# Fitting a helical minibinder to a single-stranded DNA-binding protein

A phenylalanine sits on a loop near the N terminus of our target, a single-stranded DNA-binding protein from Lewinellaceae. It marks one end of a site that crosses several strands and reaches a helix bearing an arginine. All structures here are computed, so every effect on binding is a prediction and none is a measurement.

Target sequence: MLPFTNQLQLIGRAGHDPELLTLSDGTHRSTLRLYQNGRSGTQQEDPQIHHLVAWSGVARQLQVRVSRGDRLLIQGKLLYRRFECKGVTQVRTEIHVDHFAVLDRRMHAEMSAVAETDRPSYGHRE

Starting binder, 92 residues: SAEERMRRIADEYERNIRAMHREVRELLRELPNMDPEDARGILGIIRLALQRIRFVKRRANLSPEKRGRFRQLYRRLIREVHLIKSFLRAQQ

Predicted starting complex, target first:
């Protein structure tokens, strides 16, 4: 059997801060939507939206290290989750994260440092 | 055919690994100041790439040129694994 029968790699941007749920047994589950530009990179193609799910240690690391707008490299597995909504079975495609890296974090750190200054801000520029 | 499909898989792996490596090189410029957990994430990413290269070299009938490109890429990634592992040991 091939060793990579269910593995994928994506690069995209976090659409929001990760959402963390702690289950009753203490297990962490984190979710995050990852956005990619269209294949050609043109403005006219709709972005691709991937639903990321992470568990346990990976979930905690996503929560701590990822913010809205961060650029991420993701390696994981493609899974389909079935659930019922108002009596109708729905199928959601999920990417369960095995590894990730934050590729672009400096913009957020620089903006946060500026926002934390005690000195009055003299307005914004156009 | 199976051989043609394996060639396409090898090409896809090369493109994806090179895209990842461009990003990883930039991150590793900051390795001395990196949070150890970020470094562990990158280590996992590179190790998967190494497994993919080993798989392709074993299973695909690569041209000498393409085999050479994978060998060079493998060597670079191995050096980066050693660099990250050395950094992580120093953090204990």
């Amino acid at each position: 059997m091939l060793p990579f029968t269910n593995q994928l790699q994506l690069i995209g941007r976090a659409g929001h801060d990760p959402e963390l749920l702690t289950l009753s047994d203490g297990t962490h589950r984190s979710t995050l939507r990852l956005y990619q530009n269209g294949r050609s990179g043109t403005q006219q193609e709709d972005p691709q939206i991937h639903h990321l799910v992470a568990w346990s240690g990976v979930a905690r690391q996503l929560q701590v290290r990822v913010s809205r707008g961060d650029r991420l490299l993701i390696q994981g597995k493609l899974l389909y989750r079935r659930f019922e909504c108002k009596g109708v079975t729905q199928v959601r495609t999920e990417i369960h994260v095995d590894h990730f890296a934050v590729l672009d974090r400096r913009m957020h750190a620089e903006m946060s440092a500026v926002a934390e200054t005690d000195r009055p801000s003299y307005g914004h520029r156009e | 055919s199976a051989e043609e499909r394996m060639r396409r898989i090898a090409d896809e792996y090369e493109r994806n690994i090179r895209a990842m490596h461009r990003e990883v090189r930039e991150l590793l410029r900051e390795l001395p100041n990196m949070d150890p957990e970020d470094a562990r994430g990158i280590l996992g990413i590179i190790r998967l790439a190494l497994q993919r290269i080993r798989f392709v070299k074993r299973r695909a009938n690569l041209s000498p040129e393409k085999r050479g490109r994978f060998r060079q890429l493998y060597r670079r990634l191995i050096r980066e694994v050693h660099l990250i592992k050395s950094f992580l040991r120093a953090q204990q």

The binder presents two helices. On the first, Asn16 hydrogen-bonds through the backbone to target Gln9, Met20 meets target Leu73, and Glu23 and Leu27 rest on target Leu103. On the second, Ile45 lies against the strands, and Leu48, Gln51 and Phe55 gather around target Phe4. Each variant is made from the running best and compared with it.

## 1. E23D and D35E

Does the variant with E23D and D35E outperform the starting design in predicted binding?

Prediction: No, it underperforms.

Binder Glu23, in helix 1, forms a salt bridge with target Arg71, while Asp35, in the following loop, forms one with target Arg65. Both replacements keep the charge and alter the reach, yet no reliable pose emerges. Geometry may matter, though neither replacement can be singled out.

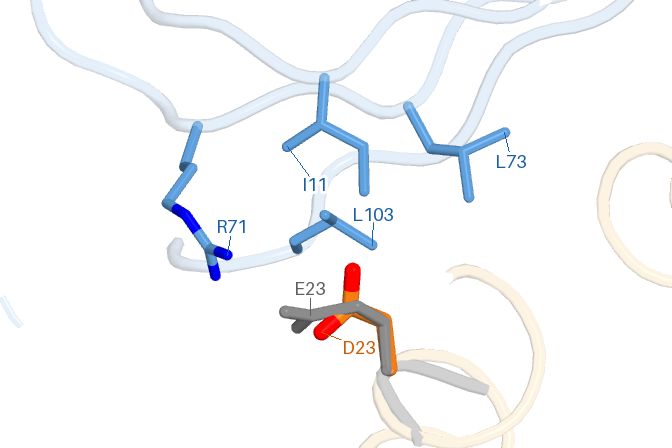
E23D overlaid on the earlier pose near target Ile11, Arg71, Leu73 and Leu103, with the old side chain gray, the new one orange and target residues blue. In every panel, a dashed line is a polar contact in that particular model; the text follows the consensus of the predictions, so the two can differ.

## 2. D38E and L48V

Is the variant with D38E and L48V predicted to be the better binder?

Prediction: Yes, by a wide margin.

Both positions lie in helix 2. Binder Asp38 has salt bridges to target Arg65 and Arg105, whereas Glu38 simply packs against Arg65, which binder Glu37 stops touching. Leu48 reaches target Phe4, Gln7 and Gln75, but the smaller Val48 keeps only Gln75. These losses don't explain the gain, and this pair alone can't divide the credit. Both replacements enter the running best.

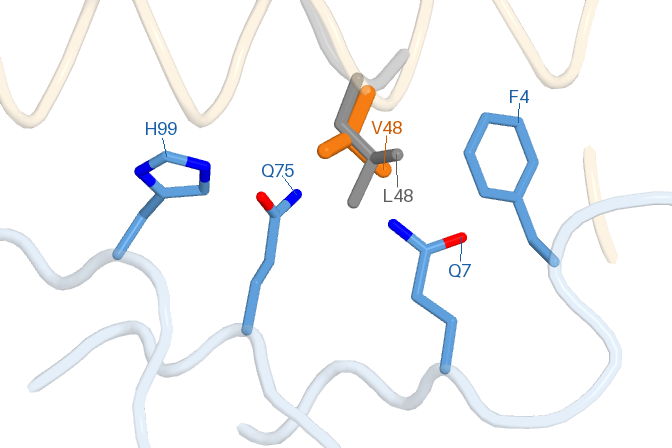
L48V beside target Phe4, Gln7, Gln75 and His99.

## 3. E38F and I45F

Consider E38F with I45F. Does the pair raise, lower or preserve predicted binding?

Prediction: It lowers it sharply.

Binder Ile45 nestles among target Leu73, Gln75, His99, Phe100 and Ala101, with a backbone hydrogen bond to Gln75. An aromatic ring may be too bulky there, and Phe38 removes an acid beside target Arg65. Either could explain why the model finds no convincing pose.

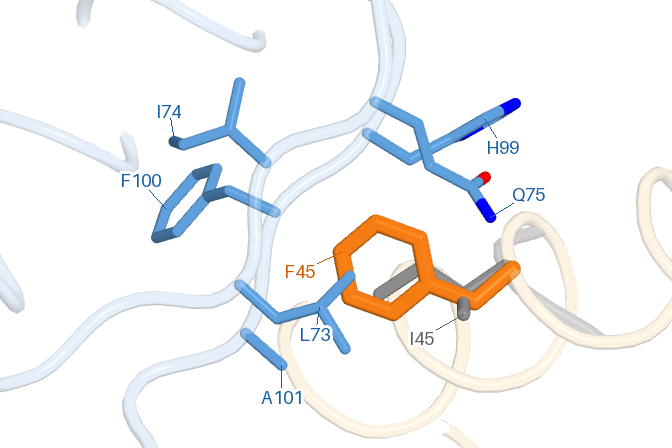
I45F overlaid on the earlier pose among target Leu73, Ile74, Gln75, His99, Phe100 and Ala101.

## 4. G41M and I45N

Would G41M with I45N be expected to mature affinity?

Prediction: No, it erodes affinity severely.

Binder Gly41, a helical turn before Ile45, only grazes target His99 and Phe100. Methionine adds bulk where room may be scarce, while asparagine puts a polar amide on a largely hydrophobic patch. Both are plausible reasons why the complex has no dependable pose.

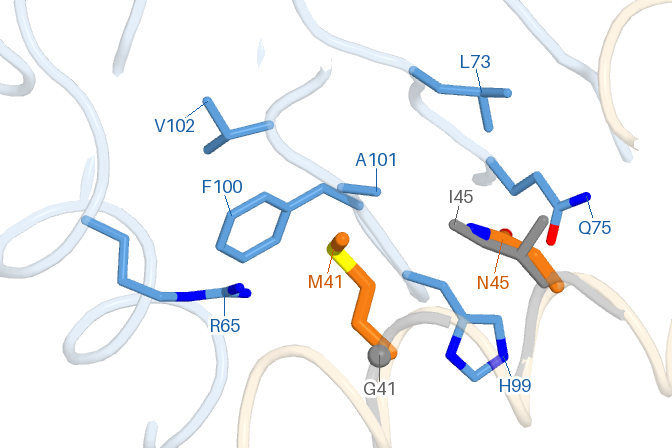
I45N and G41M overlaid on the earlier pose near target Arg65, Leu73, Gln75 and His99 through Val102.

## 5. I45L

Suppose we only have budget for variants predicted to improve binding. Does I45L qualify?

Prediction: It doesn't; binding drops steeply.

Leucine matches isoleucine in size and hydrophobicity but branches one carbon farther from the backbone. That change alone leaves the binder without a trustworthy pose. The patch around target Leu73 and Ala101 seems to select for shape, consistent with the phenylalanine and asparagine variants.

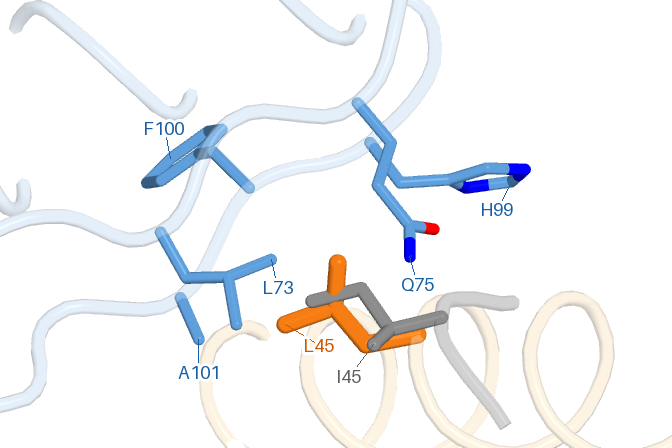
I45L with target Leu73, Gln75, His99, Phe100 and Ala101.

## 6. E37L and I42L

If E37L and I42L went into the binder, would the modelled complex be more or less stable?

Prediction: Less stable.

In helix 2, Leu37 packs against target Gln61 as Glu37 does, and position 42 skims target Ala101 with either side chain. The contacts offer no explanation, although a leucine may suit the polar Gln61 less well. The running best stays.

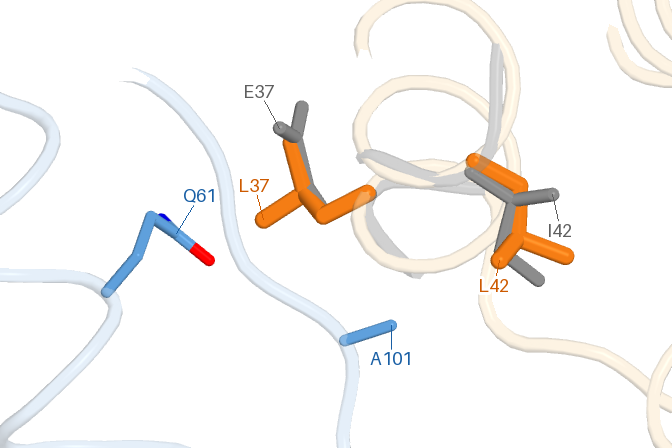
E37L and I42L near target Gln61 and Ala101, with the old binder overlaid on the new pose.

## 7. R52L

Does the R52L variant outperform the running best in predicted binding?

Prediction: No, it underperforms badly.

In the running best, Arg52 of helix 2 makes hydrogen bonds to target Gln7, including its backbone. Leucine's side chain cannot make them. It holds no lasting contact, and the binder adopts another pose, suggesting that a polar group is useful here.

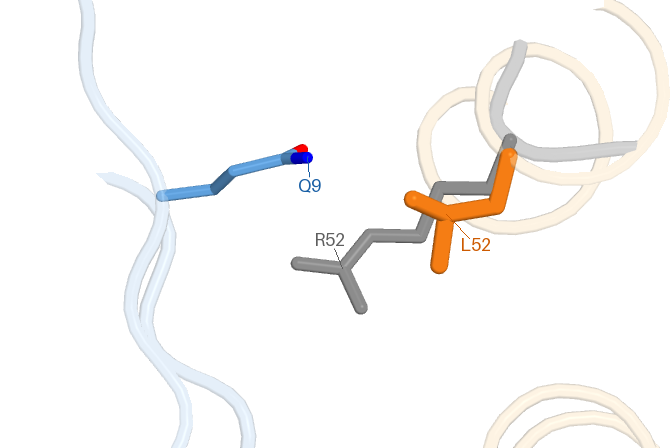
R52L near target Gln9, with the old binder overlaid on the new pose.

## 8. E30N and R52Q

Is the variant with E30N and R52Q predicted to be the better binder?

Prediction: Yes, it comes out ahead.

Position 30, in helix 1, stays clear of the target with either residue. Gln52 only brushes target Gln7, so arginine's hydrogen bonds are dispensable in this combination. Glutamine may be tolerated because it remains polar, but the contacts don't reveal the source of the gain. Both replacements carry forward.

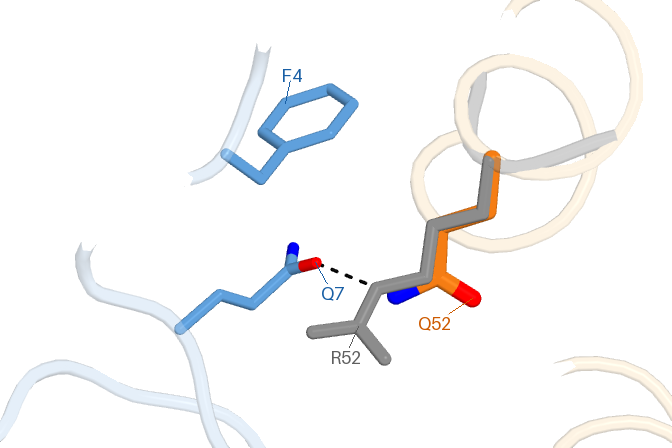
R52Q near target Phe4 and Gln7, with the old binder overlaid on the new pose.

## 9. L27W and I45L

Consider L27W with I45L. Is the pair expected to raise, lower or preserve binding?

Prediction: It lowers it greatly.

Binder Leu27 makes a hydrophobic contact with target Leu103, and Ile45 still sits on the strands. With both replaced, no pose is convincing. I45L has already done this alone, so we learn little about tryptophan at 27.

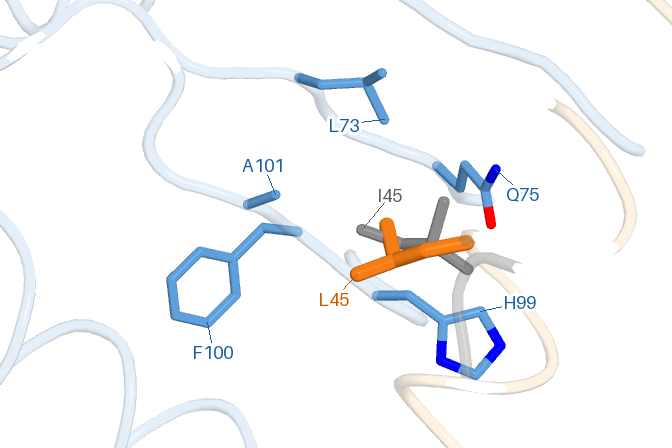
I45L against target Leu73, Gln75, His99, Phe100 and Ala101.

## 10. Q52M and F55L

Would Q52M with F55L count as affinity maturation in the model?

Prediction: No, affinity erodes.

Binder Phe55, in helix 2, lies against target Leu2 and Pro3, and Gln52 lightly touches target Gln7. Neither new side chain keeps a steady contact, and the binder docks differently. Losing the broad ring, the polar amide or both may loosen this end of the interface.

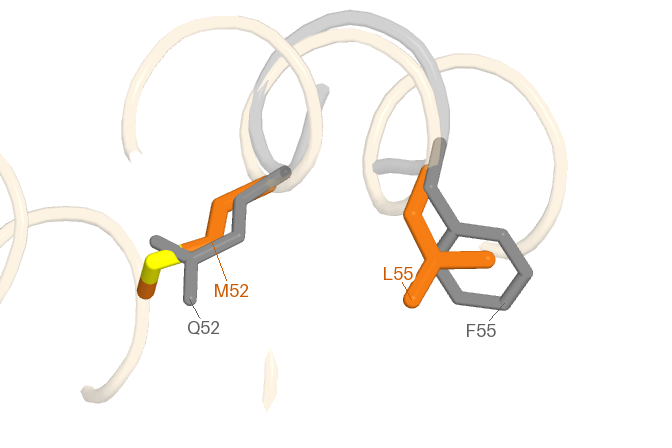
F55L and Q52M, with the old binder overlaid on the new pose and no target residue near enough to draw.

## 11. I9E

Does I9E earn a place in a budget reserved for predicted gains?

Prediction: It doesn't; binding falls a long way.

Binder Ile9, early in helix 1, makes only glancing contact with target Leu2, yet glutamate leaves no credible pose. So slight a contact hardly explains the loss. The charge may be unwelcome in hydrophobic surroundings, or may disturb the binder's own packing.

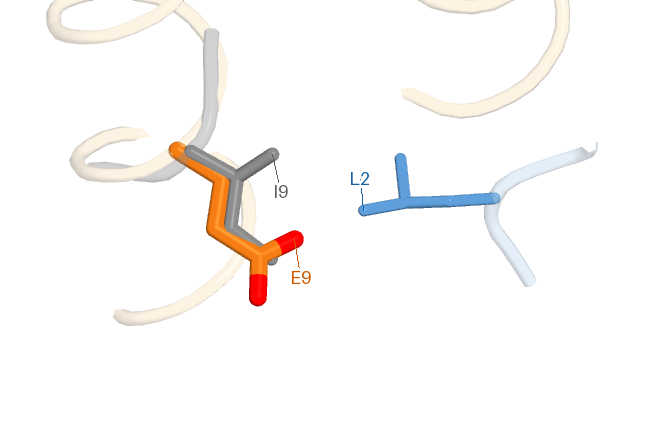
I9E overlaid on the earlier pose beside target Leu2.

## 12. E38D

With E38D in the binder, would the computed complex be more or less stable?

Prediction: Less stable.

This reversal restores the salt bridges from binder Asp38 to target Arg65 and Arg105, and binder Glu37 touches Arg65 again. Even so, Glu38 is preferred, which suggests it contributed to variant 2's gain. Exposed salt bridges can yield little once the cost of shedding water is paid, and the longer glutamate may fit better along Arg65.

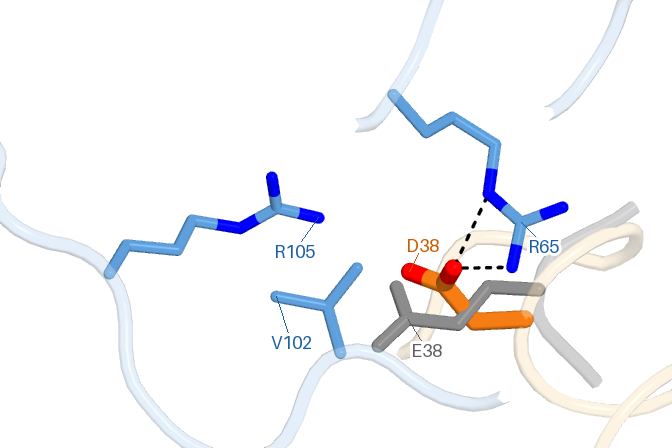
E38D near target Arg65, Val102 and Arg105.

## 13. K57L

Is the K57L variant expected to outperform the running best in binding?

Prediction: No, performance is on par.

Position 57, in helix 2, has no persistent target contact as lysine or leucine. Both residues suit a helix, which may be why the replacement makes so little difference. Lys57 stays.

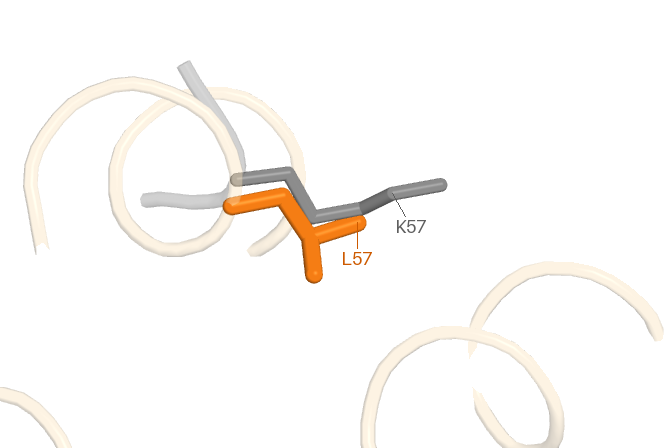
K57L, with no target residue near enough to draw.

## 14. R22Y and F55W

Is the variant with R22Y and F55W predicted to bind better?

Prediction: No, it is comparable.

Position 22, in helix 1, stays off the target either way. At 55, tryptophan trades phenylalanine's contacts with target Leu2 and Pro3 for one with Phe4. Either ring can apparently find a partner on this loop, and neither replacement is kept.

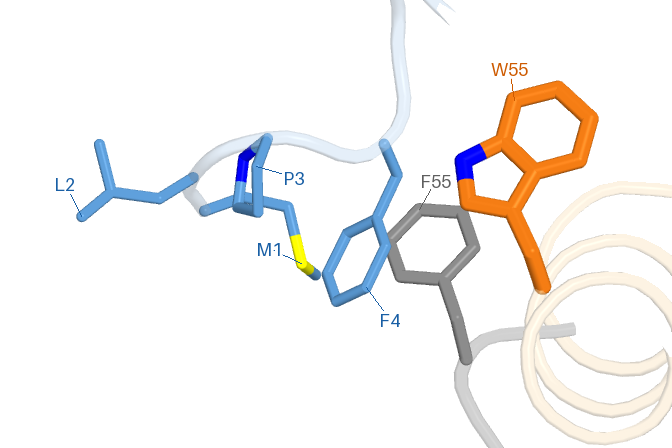
F55W beside target Met1, Leu2, Pro3 and Phe4.

## 15. M20W and E23D

Consider M20W with E23D. Does modelled binding rise, fall or hold?

Prediction: It falls sharply.

Binder Met20 touches target Gln9 and Leu73, while Trp20 keeps only Leu73. The pose shifts, and binder Asn16 loses its backbone hydrogen bond to Gln9. Asp23 retains both the Arg71 salt bridge and the Leu103 contact. The rigid tryptophan may displace helix 1, but E23D also appears in variant 1 and cannot be cleared.

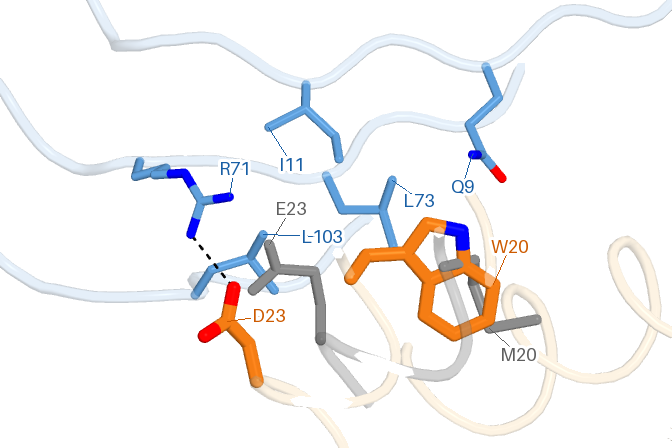
E23D and M20W among target Gln9, Ile11, Arg71, Leu73 and Leu103.

## 16. E38D and Q52L

Would E38D with Q52L be predicted to mature affinity?

Prediction: No, it erodes it.

Binder Asp38 again exchanges packing on target Arg65 for salt bridges to Arg65 and Arg105. Leu52 gives up a faint contact with target Gln7 and settles against Phe4. E38D is unfavorable alone, so leucine's effect is uncertain, but it does not rescue the pair.

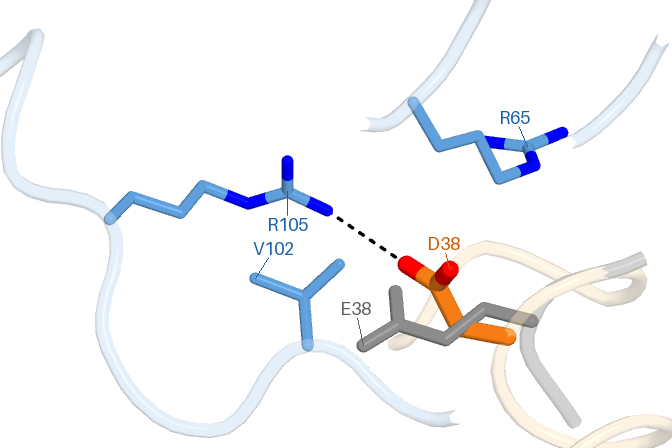
E38D with target Arg65, Val102 and Arg105.

## 17. E26R

If only predicted improvements get funded, does E26R qualify?

Prediction: It qualifies; binding goes up.

Binder Glu26, in helix 1, has no stable partner on the target. Arg26 forms a salt bridge with target Asp104 and a hydrogen bond to the backbone of Leu103. These apparently outweigh its proximity to the like charge of target Arg71. E26R joins the running best.

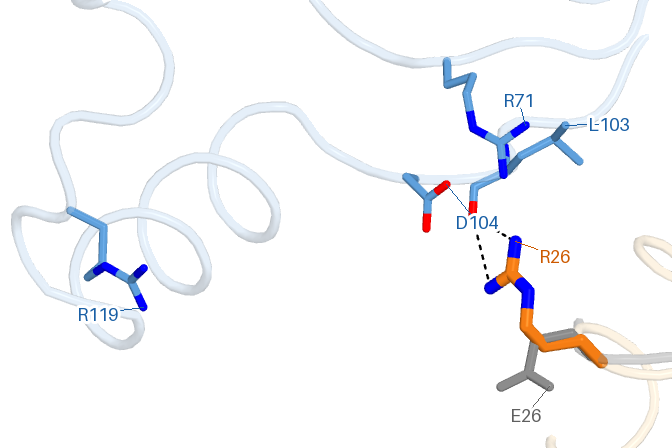
E26R near target Arg71, Leu103, Asp104 and Arg119.

## 18. E38D and A60V

If E38D and A60V went in, would the modelled complex gain or lose stability?

Prediction: It loses stability.

Binder Asp38 regains its salt bridges to target Arg65 and Arg105, and binder Asp35 now packs and pairs with Arg65 too. Loop position 60 remains out of contact as alanine or valine. The result matches E38D alone, so valine's role is unclear, and neither replacement is kept.

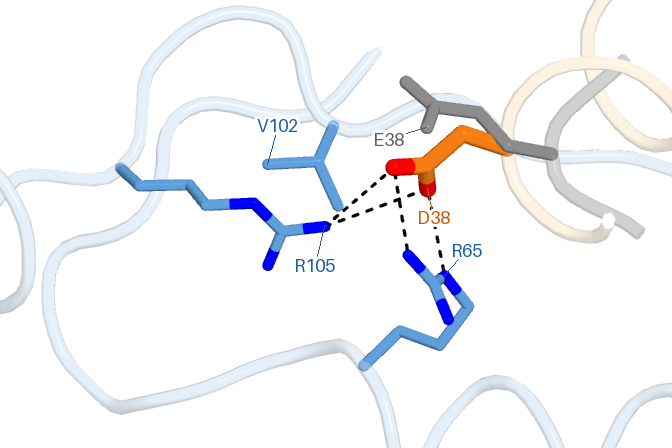
E38D beside target Arg65, Val102 and Arg105.

## The resulting design

Variant 17 is the overall best, carrying E26R, E30N, D38E, L48V and R52Q. It is predicted to bind far better than the starting design, with a confidently modelled interface.

Final sequence: SAEERMRRIADEYERNIRAMHREVRRLLRNLPNMDPEEARGILGIIRVALQQIRFVKRRANLSPEKRGRFRQLYRRLIREVHLIKSFLRAQQ

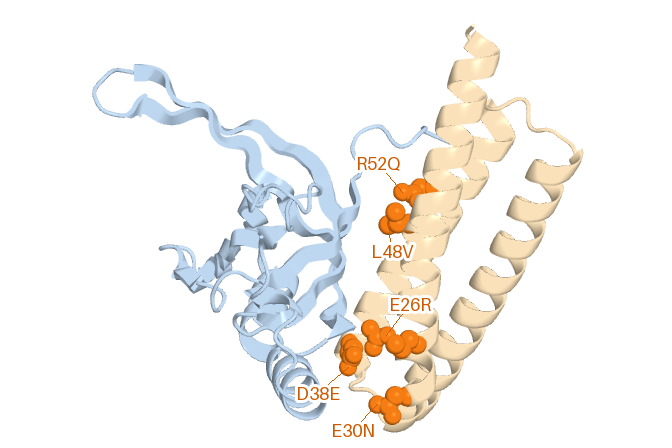
The final complex, with the target pale blue, the binder pale orange and side chains that differ from the start shown as orange spheres.

## What this target wants

The predictions favor isoleucine at binder position 45, against target Leu73, Gln75, Phe100 and Ala101. Even leucine is a poor substitute. Along helix 1, they support keeping Asn16 by target Gln9, flexible Met20 on Leu73, and Glu23 and Leu27 on Leu103, with Glu23 also pairing with Arg71. Arginine at 26 adds links to target Asp104 and the Leu103 backbone.

At the target's helix, the models prefer binder Glu38 along Arg65, with Glu37 retained against Gln61. Near target Phe4, the favored design has aromatic Tyr13 and Phe55 and polar Gln52, while compact Val48 rests on target Gln75. Val48 and Gln52 were each introduced in a pair, so their individual value is uncertain.

The predictions argue against glutamate at binder position 9, aspartate at 38 despite its salt bridges, and leucine in place of arginine at 52. Added bulk at 20 or 41 also looks risky, though it was only tried alongside other replacements.